# Substitutions in a minibinder against a nuclear transport factor 2 family protein

The target was a nuclear transport factor 2 family protein from Sphingomonadales.

Target sequence: MSDIAAQLERLENIHALTRLINSYHQTADRFDWDGWAEHFTDDATFYFEHGFGEMTGREGIKEICKSSMDPFYDLMQHIMVNLDFEITGPATATGRANLIFTAVFDTEKRDNFYQAGGIYRWDFSKTDKGWLIANAYLDFVWNNGNDTDGVFE

Starting binder sequence: MVFKFKNIDKVDTDDKEARKEFREDIKDELKEAVKDHKKKKGKKKLDKEDQKEVLKEFFKAQGGDPEYVDKTIENADPDNFNIFSFFPL

A model of the two together, with the target as the first chain:
Amino acid sequence: MSDIAAQLERLENIHALTRLINSYHQTADRFDWDGWAEHFTDDATFYFEHGFGEMTGREGIKEICKSSMDPFYDLMQHIMVNLDFEITGPATATGRANLIFTAVFDTEKRDNFYQAGGIYRWDFSKTDKGWLIANAYLDFVWNNGNDTDGVFE
Amino acid sequence: MVFKFKNIDKVDTDDKEARKEFREDIKDELKEAVKDHKKKKGKKKLDKEDQKEVLKEFFKAQGGDPEYVDKTIENADPDNFNIFSFFPL
Repeated sequence: MSDIAAQLERLENIHALTRLINSYHQTADRFDWDGWAEHFTDDATFYFEHGFGEMTGREGIKEICKSSMDPFYDLMQHIMVNLDFEITGPATATGRANLIFTAVFDTEKRDNFYQAGGIYRWDFSKTDKGWLIANAYLDFVWNNGNDTDGVFE
Repeated sequence: MVFKFKNIDKVDTDDKEARKEFREDIKDELKEAVKDHKKKKGKKKLDKEDQKEVLKEFFKAQGGDPEYVDKTIENADPDNFNIFSFFPL
């Protein structure tokens, strides 16, 4: 019985973390930055590997990410695959996923888009409001896109 | 350490035409930087290293972190580079 109860709790936590990450990228794809930011703890950090430094605090993370996307794209699509979570304590977990990000600059020219691939890692904290992201890490791997057309002519 | 393009706070991001104009204004500024660099080098066409140099100078002038800008551009293909998603997403 206690083994079954522990196994059920683990499955429930993994399910909750899966829903959190699904909501995380779905809110971003809707340009719902208030809803997106609610996935972070108040004092969360977001690191973008390879020289980006860090962003700290839910509101700071929201402002930077919103200003990086809202002025530029008509549509976005975040595809997260290979999700893998590990419960590391009563209120702690880690996770990772592979990201493919696609951004359409103008819906009248949908074949002109930017695409980037990356690897997400997260540290999660279980709070009174459920599981939230305490730290996010995005390791940029590749990109492709045609937004410099004519610039160097 | 937060970088934003100049005048980004003035863009009505719910207005598709305002976003398009803002993107075009950024591209026009970069085209001017390219034109100035061509004149400085005495070249009609910039090679890939010259193009990377222009991009590095441009993004640093916008307030980008020098180490990040240098690292990101060093590995970029200037003909296939997203000038709008240069900073963290």

All structures and effects described here are model predictions, unverified by measurement.

## 1. Binder positions 4, 23 and 84

Introduced together, threonine in place of Lys4, leucine in place of Arg23 and tyrosine in place of Phe84 were a predicted setback for binding relative to the template, the best design so far. Thr4 lost the salt bridge to target Glu63, and Leu23 could not hydrogen-bond to the backbone of target Phe72. These losses may have outweighed the added packing of Tyr84 against target Tyr73 and Tyr114.

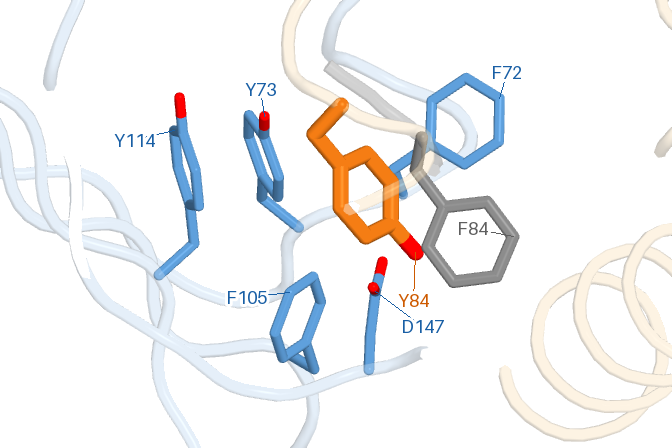
Tyrosine (orange) in place of Phe84 (gray), with target Phe72, Tyr73, Phe105, Tyr114 and Asp147 (blue). Here and below, any dashes link polar atoms that lie close in one sampled model; the text follows the consensus of the predictions, so the two can differ.

## 2. Binder positions 22 and 71

With lysine in place of Phe22 and asparagine in place of Lys71, predicted binding moved in neither direction. The first substitution gave up helix 1 packing against target Pro71 and Phe72, and the second removed only glancing contacts. Binder Ile26 now met target Phe72, perhaps compensating. The template was retained.

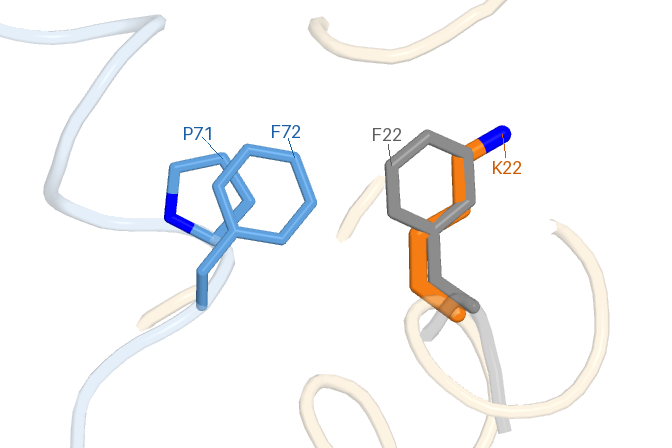
Lysine in place of Phe22, with target Pro71 and Phe72.

## 3. Binder position 86

The finding for glutamine in place of Phe86 was that modelled binding improved, and this design became the template. In the C-terminal loop, phenylalanine had only grazed target Phe52, and glutamine only grazed target Tyr114. The benefit may have been indirect, since nearby binder Pro88 gained packing against target Phe101 and Ala116.

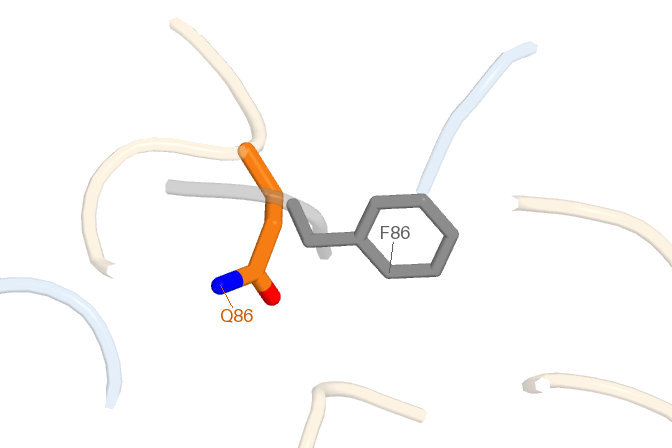
Glutamine in place of Phe86, with no target residue close enough to draw.

## 4. Binder positions 51, 84 and 89

The next design carried lysine in place of Gln51, tyrosine in place of Phe84 and glutamine in place of Leu89, and its predicted binding was stronger than the template's. Lys51 still lay against target Phe152, and Tyr84 against target Phe72, Phe105 and Asp147. The terminal residue exchanged nonpolar contacts with target Trp33, Cys65 and Met69 for hydrogen bonds to target Tyr114 and, through its own backbone, Asn143. All three substitutions were carried forward, although this design could not separate their contributions.

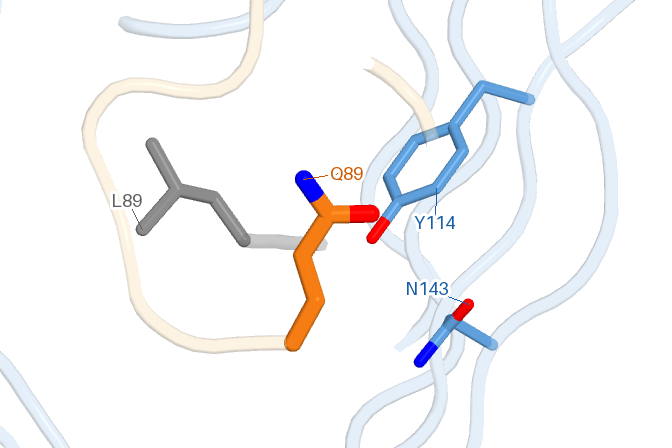
Glutamine in place of Leu89, with target Tyr114 and Asn143 and the old binder overlaid on the new pose.

## 5. Binder position 36

When lysine was tried in place of Asp36, binding dropped according to the model, and the template stood. Neither residue at this helix 1 position touched the target consistently. Binder Gln89 lost its packing against target Tyr114, but the contacts did not show how the charge reversal caused this.

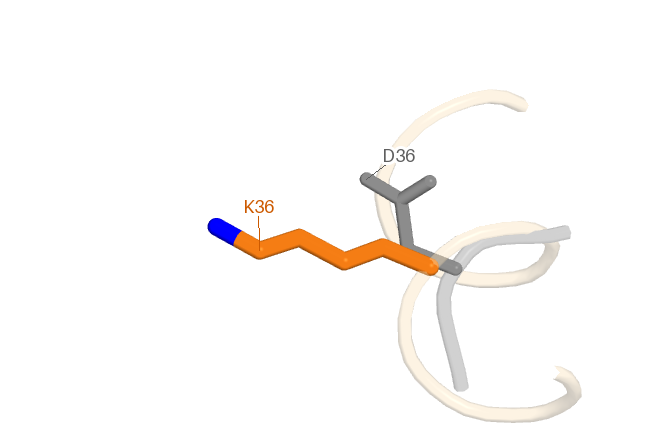
Lysine in place of Asp36, with no target residue close enough to draw.

## 6. Binder position 47

Serine in place of Asp47 was a setback for predicted binding and was discarded. This loop position made no lasting target contact with either side chain. Any effect was presumably indirect, and the changes elsewhere included loss of the salt bridge between binder Lys27 and target Asp147.

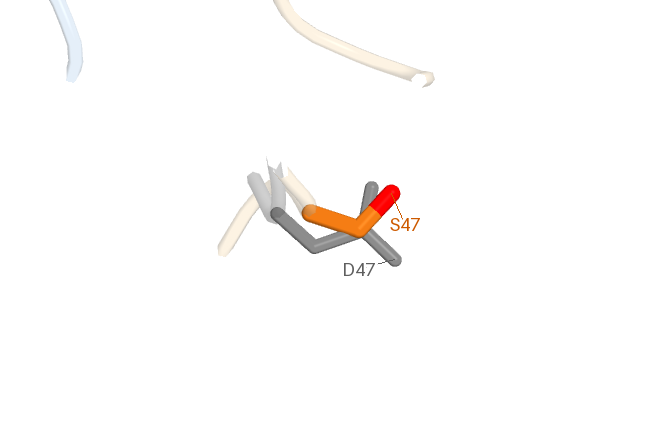
Serine in place of Asp47, with the old binder overlaid and no target residue close enough to draw.

## 7. Binder positions 16 and 46

For asparagine in place of Lys16 and glutamine in place of Leu46, the predicted direction of binding was steeply downward. From helix 1, Lys16 had formed salt bridges with target Asp74 and Asp106, hydrogen-bonded to Thr107 and touched Glu108. The shorter, uncharged asparagine kept none of this, and the binder shifted. Position 46 only brushed target Phe152 in either form, so losing a positive charge beside the acidic patch was the likelier cause. Neither substitution was kept.

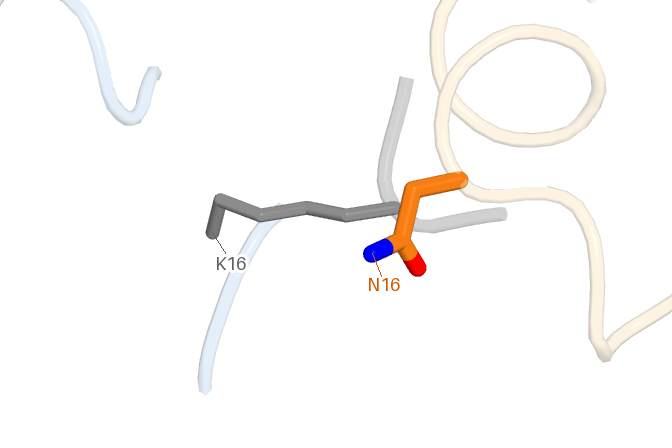
Asparagine in place of Lys16, with the old binder overlaid and no target residue close enough to draw.

## 8. Binder positions 68 and 83

The result for glutamine in place of Tyr68 and leucine in place of Ile83 was that computed binding deteriorated, leaving the template unchanged. Gln68, in helix 3, still met target Phe52 but offered it no aromatic ring. Leu83 added packing and a backbone hydrogen bond to target Asp147, while binder Lys27 lost its salt bridge to that residue. Either substitution could have been responsible.

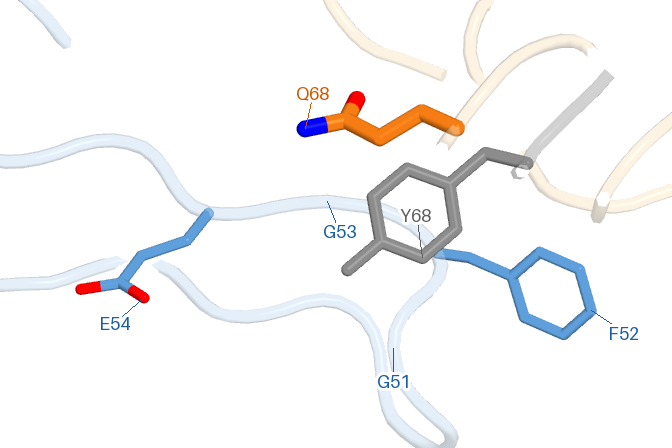
Glutamine in place of Tyr68, with target Gly51, Phe52, Gly53 and Glu54.

## 9. Binder positions 23 and 87

A design with lysine in place of Arg23 and leucine in place of Phe87 was predicted to bind more strongly than the template, which it replaced. Lys23 preserved the hydrogen bonds to the backbone of target Phe72 and Phe105, though not arginine's salt bridge to Asp147. Leu87 kept target Phe48 and exchanged Ser68 for Phe140, a plausibly better setting for a nonpolar side chain. Binder Lys4 also regained its salt bridge to target Glu63. Neither substitution was tested alone.

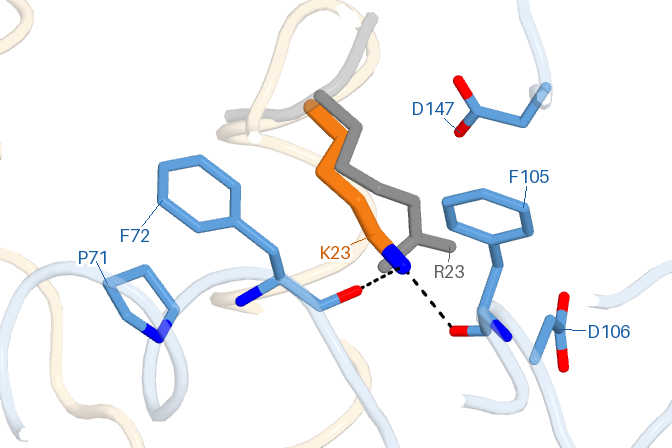
Lysine in place of Arg23, with target Pro71, Phe72, Phe105, Asp106 and Asp147.

## 10. Binder positions 19 and 86

Tyrosine was tried in place of Arg19, with methionine in place of Gln86; modelled binding fell sharply, and both were discarded. Tyr19 still rested on target Pro71 but, being uncharged, could not form the salt bridge to Asp74. Met86 lost the contact that glutamine had by then made with target Ser68. The binder shifted, and both losses may have contributed.

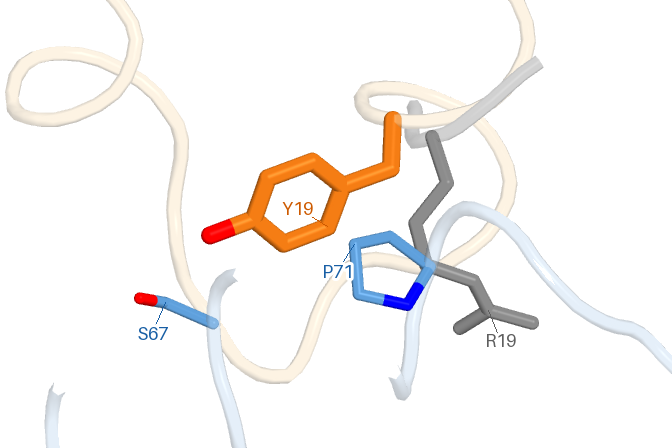
Tyrosine in place of Arg19, with target Ser67 and Pro71 and the old binder overlaid.

## 11. Binder position 84

Introduced alone, phenylalanine in place of Tyr84 was a large predicted setback, so tyrosine stayed. The ring still contacted target Phe72 and Phe105, but it no longer packed against Asp147, and a backbone hydrogen bond replaced the side-chain one that tyrosine made to this aspartate. The hydroxyl group thus appeared valuable in this template, although design 1 showed that it did not guarantee a gain alongside other changes.

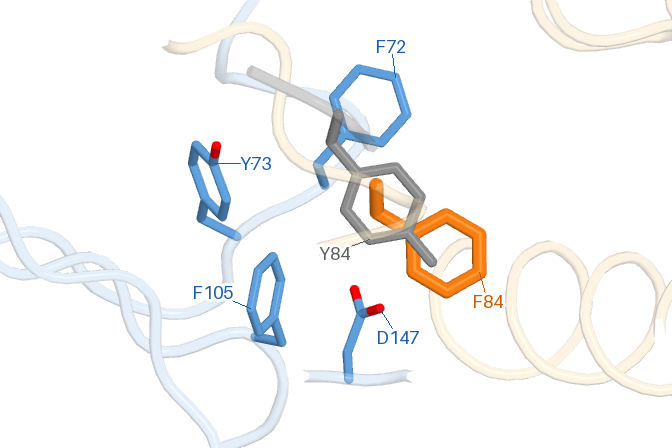
Phenylalanine in place of Tyr84, with target Phe72, Tyr73, Phe105 and Asp147.

## 12. Binder positions 84 and 89

With phenylalanine in place of Tyr84 and leucine in place of Gln89, predicted binding went sharply downward, and the template stood. Position 84 again lost its side-chain hydrogen bond to target Asp147. Leu89 left target Asn143 for the nonpolar Met69 and Leu138. Because phenylalanine alone had been so costly, leucine could be said only to have offered no rescue.

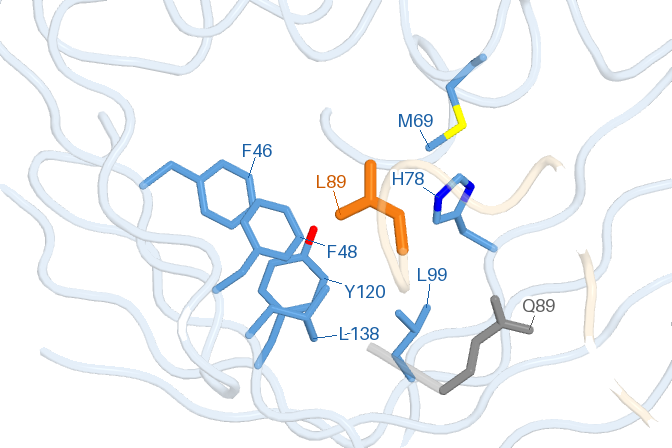
Leucine in place of Gln89, with target residues including Phe48, Met69 and Leu138 and the old binder overlaid.

## 13. Binder positions 23, 68 and 71

The outcome for isoleucine in place of Lys23, alanine in place of Tyr68 and glutamate in place of Lys71 was a severe deterioration in computed binding. Ile23 touched target Phe72 but had no amino group to bond with the target's backbone. Ala68 and Glu71 both lost hold of target Phe52, and the hydrogen bond from Lys71 to the backbone of target His50 disappeared. The binder moved, probably because two separate patches were disturbed, and the design was set aside.

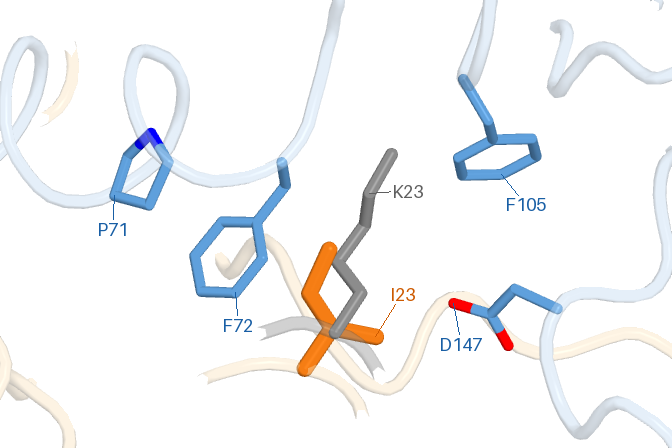
Isoleucine in place of Lys23, with target Pro71, Phe72, Phe105 and Asp147.

## 14. Binder positions 8, 23 and 75

The design combining valine in place of Ile8, glutamate in place of Lys23 and histidine in place of Asn75 was predicted to bind far more weakly than the template, which was retained. The smaller Val8 kept target Pro71 but lost Ser67 and Phe72. Glu23 made no stable contact, as might be expected of a carboxylate facing backbone carbonyls and nearby acidic residues. Position 75 stayed clear of the target, and the binder again shifted.

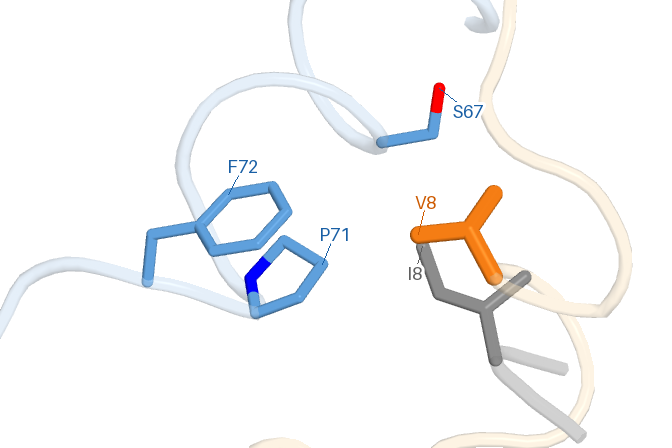
Valine in place of Ile8, with target Ser67, Pro71 and Phe72.

## 15. Binder position 51

When phenylalanine was tried in place of Lys51, modelled binding dropped, and lysine was kept. Both side chains reached target Phe152 from helix 2, so the local contacts did not explain the result. Elsewhere, binder Lys4 lost its salt bridge to target Glu63, and binder Asn80 its hydrogen bond to target Asn144.

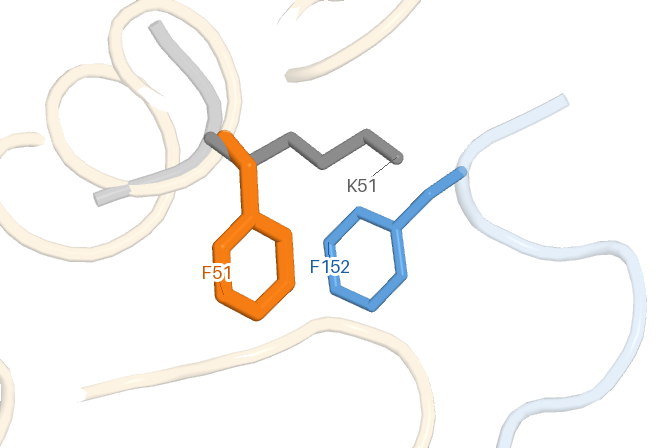
Phenylalanine in place of Lys51, with target Phe152.

## 16. Binder positions 23 and 86

Arginine in place of Lys23 and asparagine in place of Gln86 were together a major setback for predicted binding and were not adopted. Arg23 maintained the hydrogen bonds to the target's backbone and added packing against target Phe105, but binder Lys27 lost its contacts with the side chain of target Asp147 and with Thr148. Asn86, one methylene shorter than glutamine, no longer reached target Ser68. The cost could not be assigned to either alone.

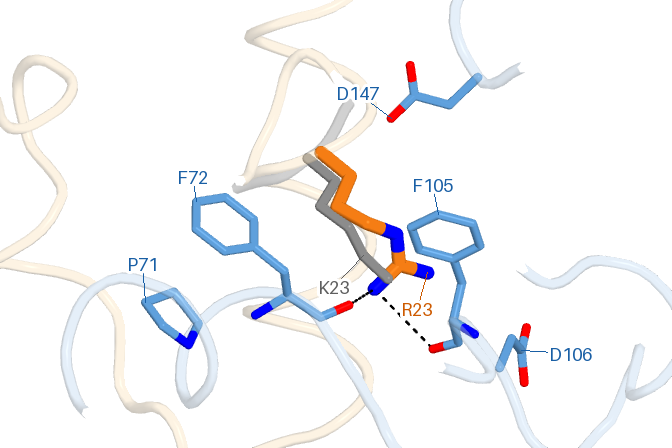
Arginine in place of Lys23, with target Pro71, Phe72, Phe105, Asp106 and Asp147.

## 17. Binder positions 55 and 80

For asparagine in place of Leu55 and leucine in place of Asn80, the computed trend in binding was strongly downward, and the template remained. The polar Asn55 hardly touched target Phe152, which leucine had packed against. Leu80 lost the hydrogen bonds to target Asn144 and the Gly145 backbone, settling on target Phe140, Val141 and Trp142 as the binder shifted. Each substitution seemed to mismatch the polarity of its original site.

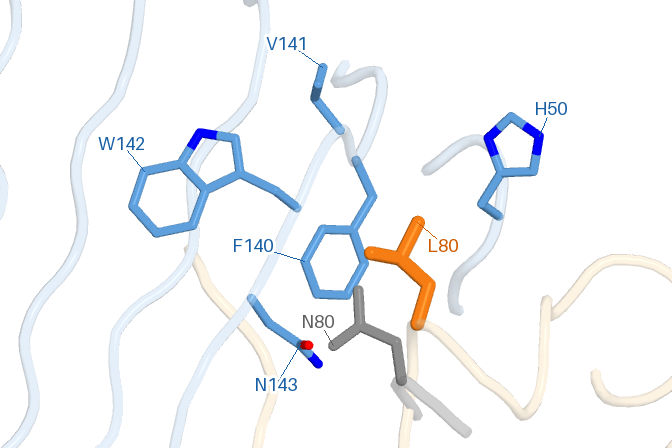
Leucine in place of Asn80, with target His50 and Phe140 to Asn143 and the old binder overlaid.

## 18. Binder positions 20, 71 and 87

The finding for arginine in place of Lys20, arginine in place of Lys71 and isoleucine in place of Leu87 was that predicted binding held steady, so the template was retained. Position 20 remained marginal to the interface, and Ile87 reproduced leucine's packing against target Phe48 and Phe140. Arg71 lost target His50 and Phe52, suggesting that these contacts were dispensable.

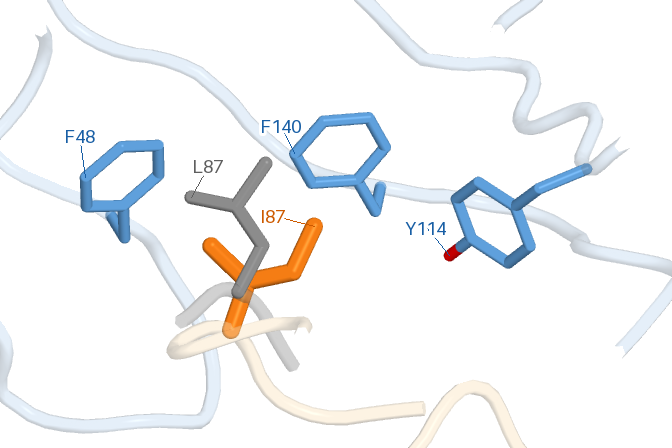
Isoleucine in place of Leu87, with target Phe48, Tyr114 and Phe140.

## The final design and the target's preferences

Design 9 was the best overall and was predicted, with a confidently modelled interface, to bind far better than the starting binder. Its substituted residues were Lys23, Lys51, Tyr84, Gln86, Leu87 and Gln89.

Final binder sequence: MVFKFKNIDKVDTDDKEARKEFKEDIKDELKEAVKDHKKKKGKKKLDKEDKKEVLKEFFKAQGGDPEYVDKTIENADPDNFNIYSQLPQ

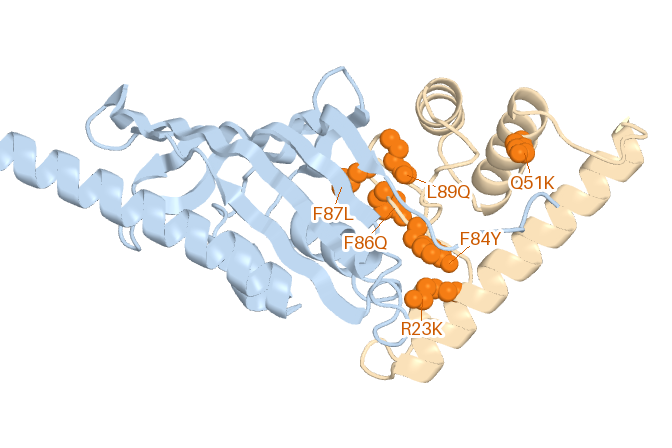
The final complex, with the target pale blue, the binder pale orange and the side chains that differ from the start as orange spheres.

The predictions favored positive charge along binder helix 1: Lys16 and Arg19 facing target Asp74, Lys16 also reaching Asp106, Lys23 bonding to the backbone of Phe72 and Phe105, and Lys27 pairing with Asp147. Nonpolar surfaces on the target were covered by binder Ile8 (Pro71 and Phe72), Leu55 (Phe152), Tyr68 (Phe52) and leucine or isoleucine at position 87 (Phe48 and Phe140). Most of these preferences were inferred from combined substitutions.

The clearest evidence, from single substitutions, favored tyrosine over phenylalanine at binder position 84, glutamine over phenylalanine at 86 and lysine over phenylalanine at 51. The favored design also held target Asn143 to Gly145 through hydrogen bonds from binder Asn80 and Gln89. The predictions argued against removing the positive charges from helix 1, replacing Asp36 with lysine or Asp47 with serine, and trading hydrogen-bonding side chains in the C-terminal loop for purely nonpolar ones.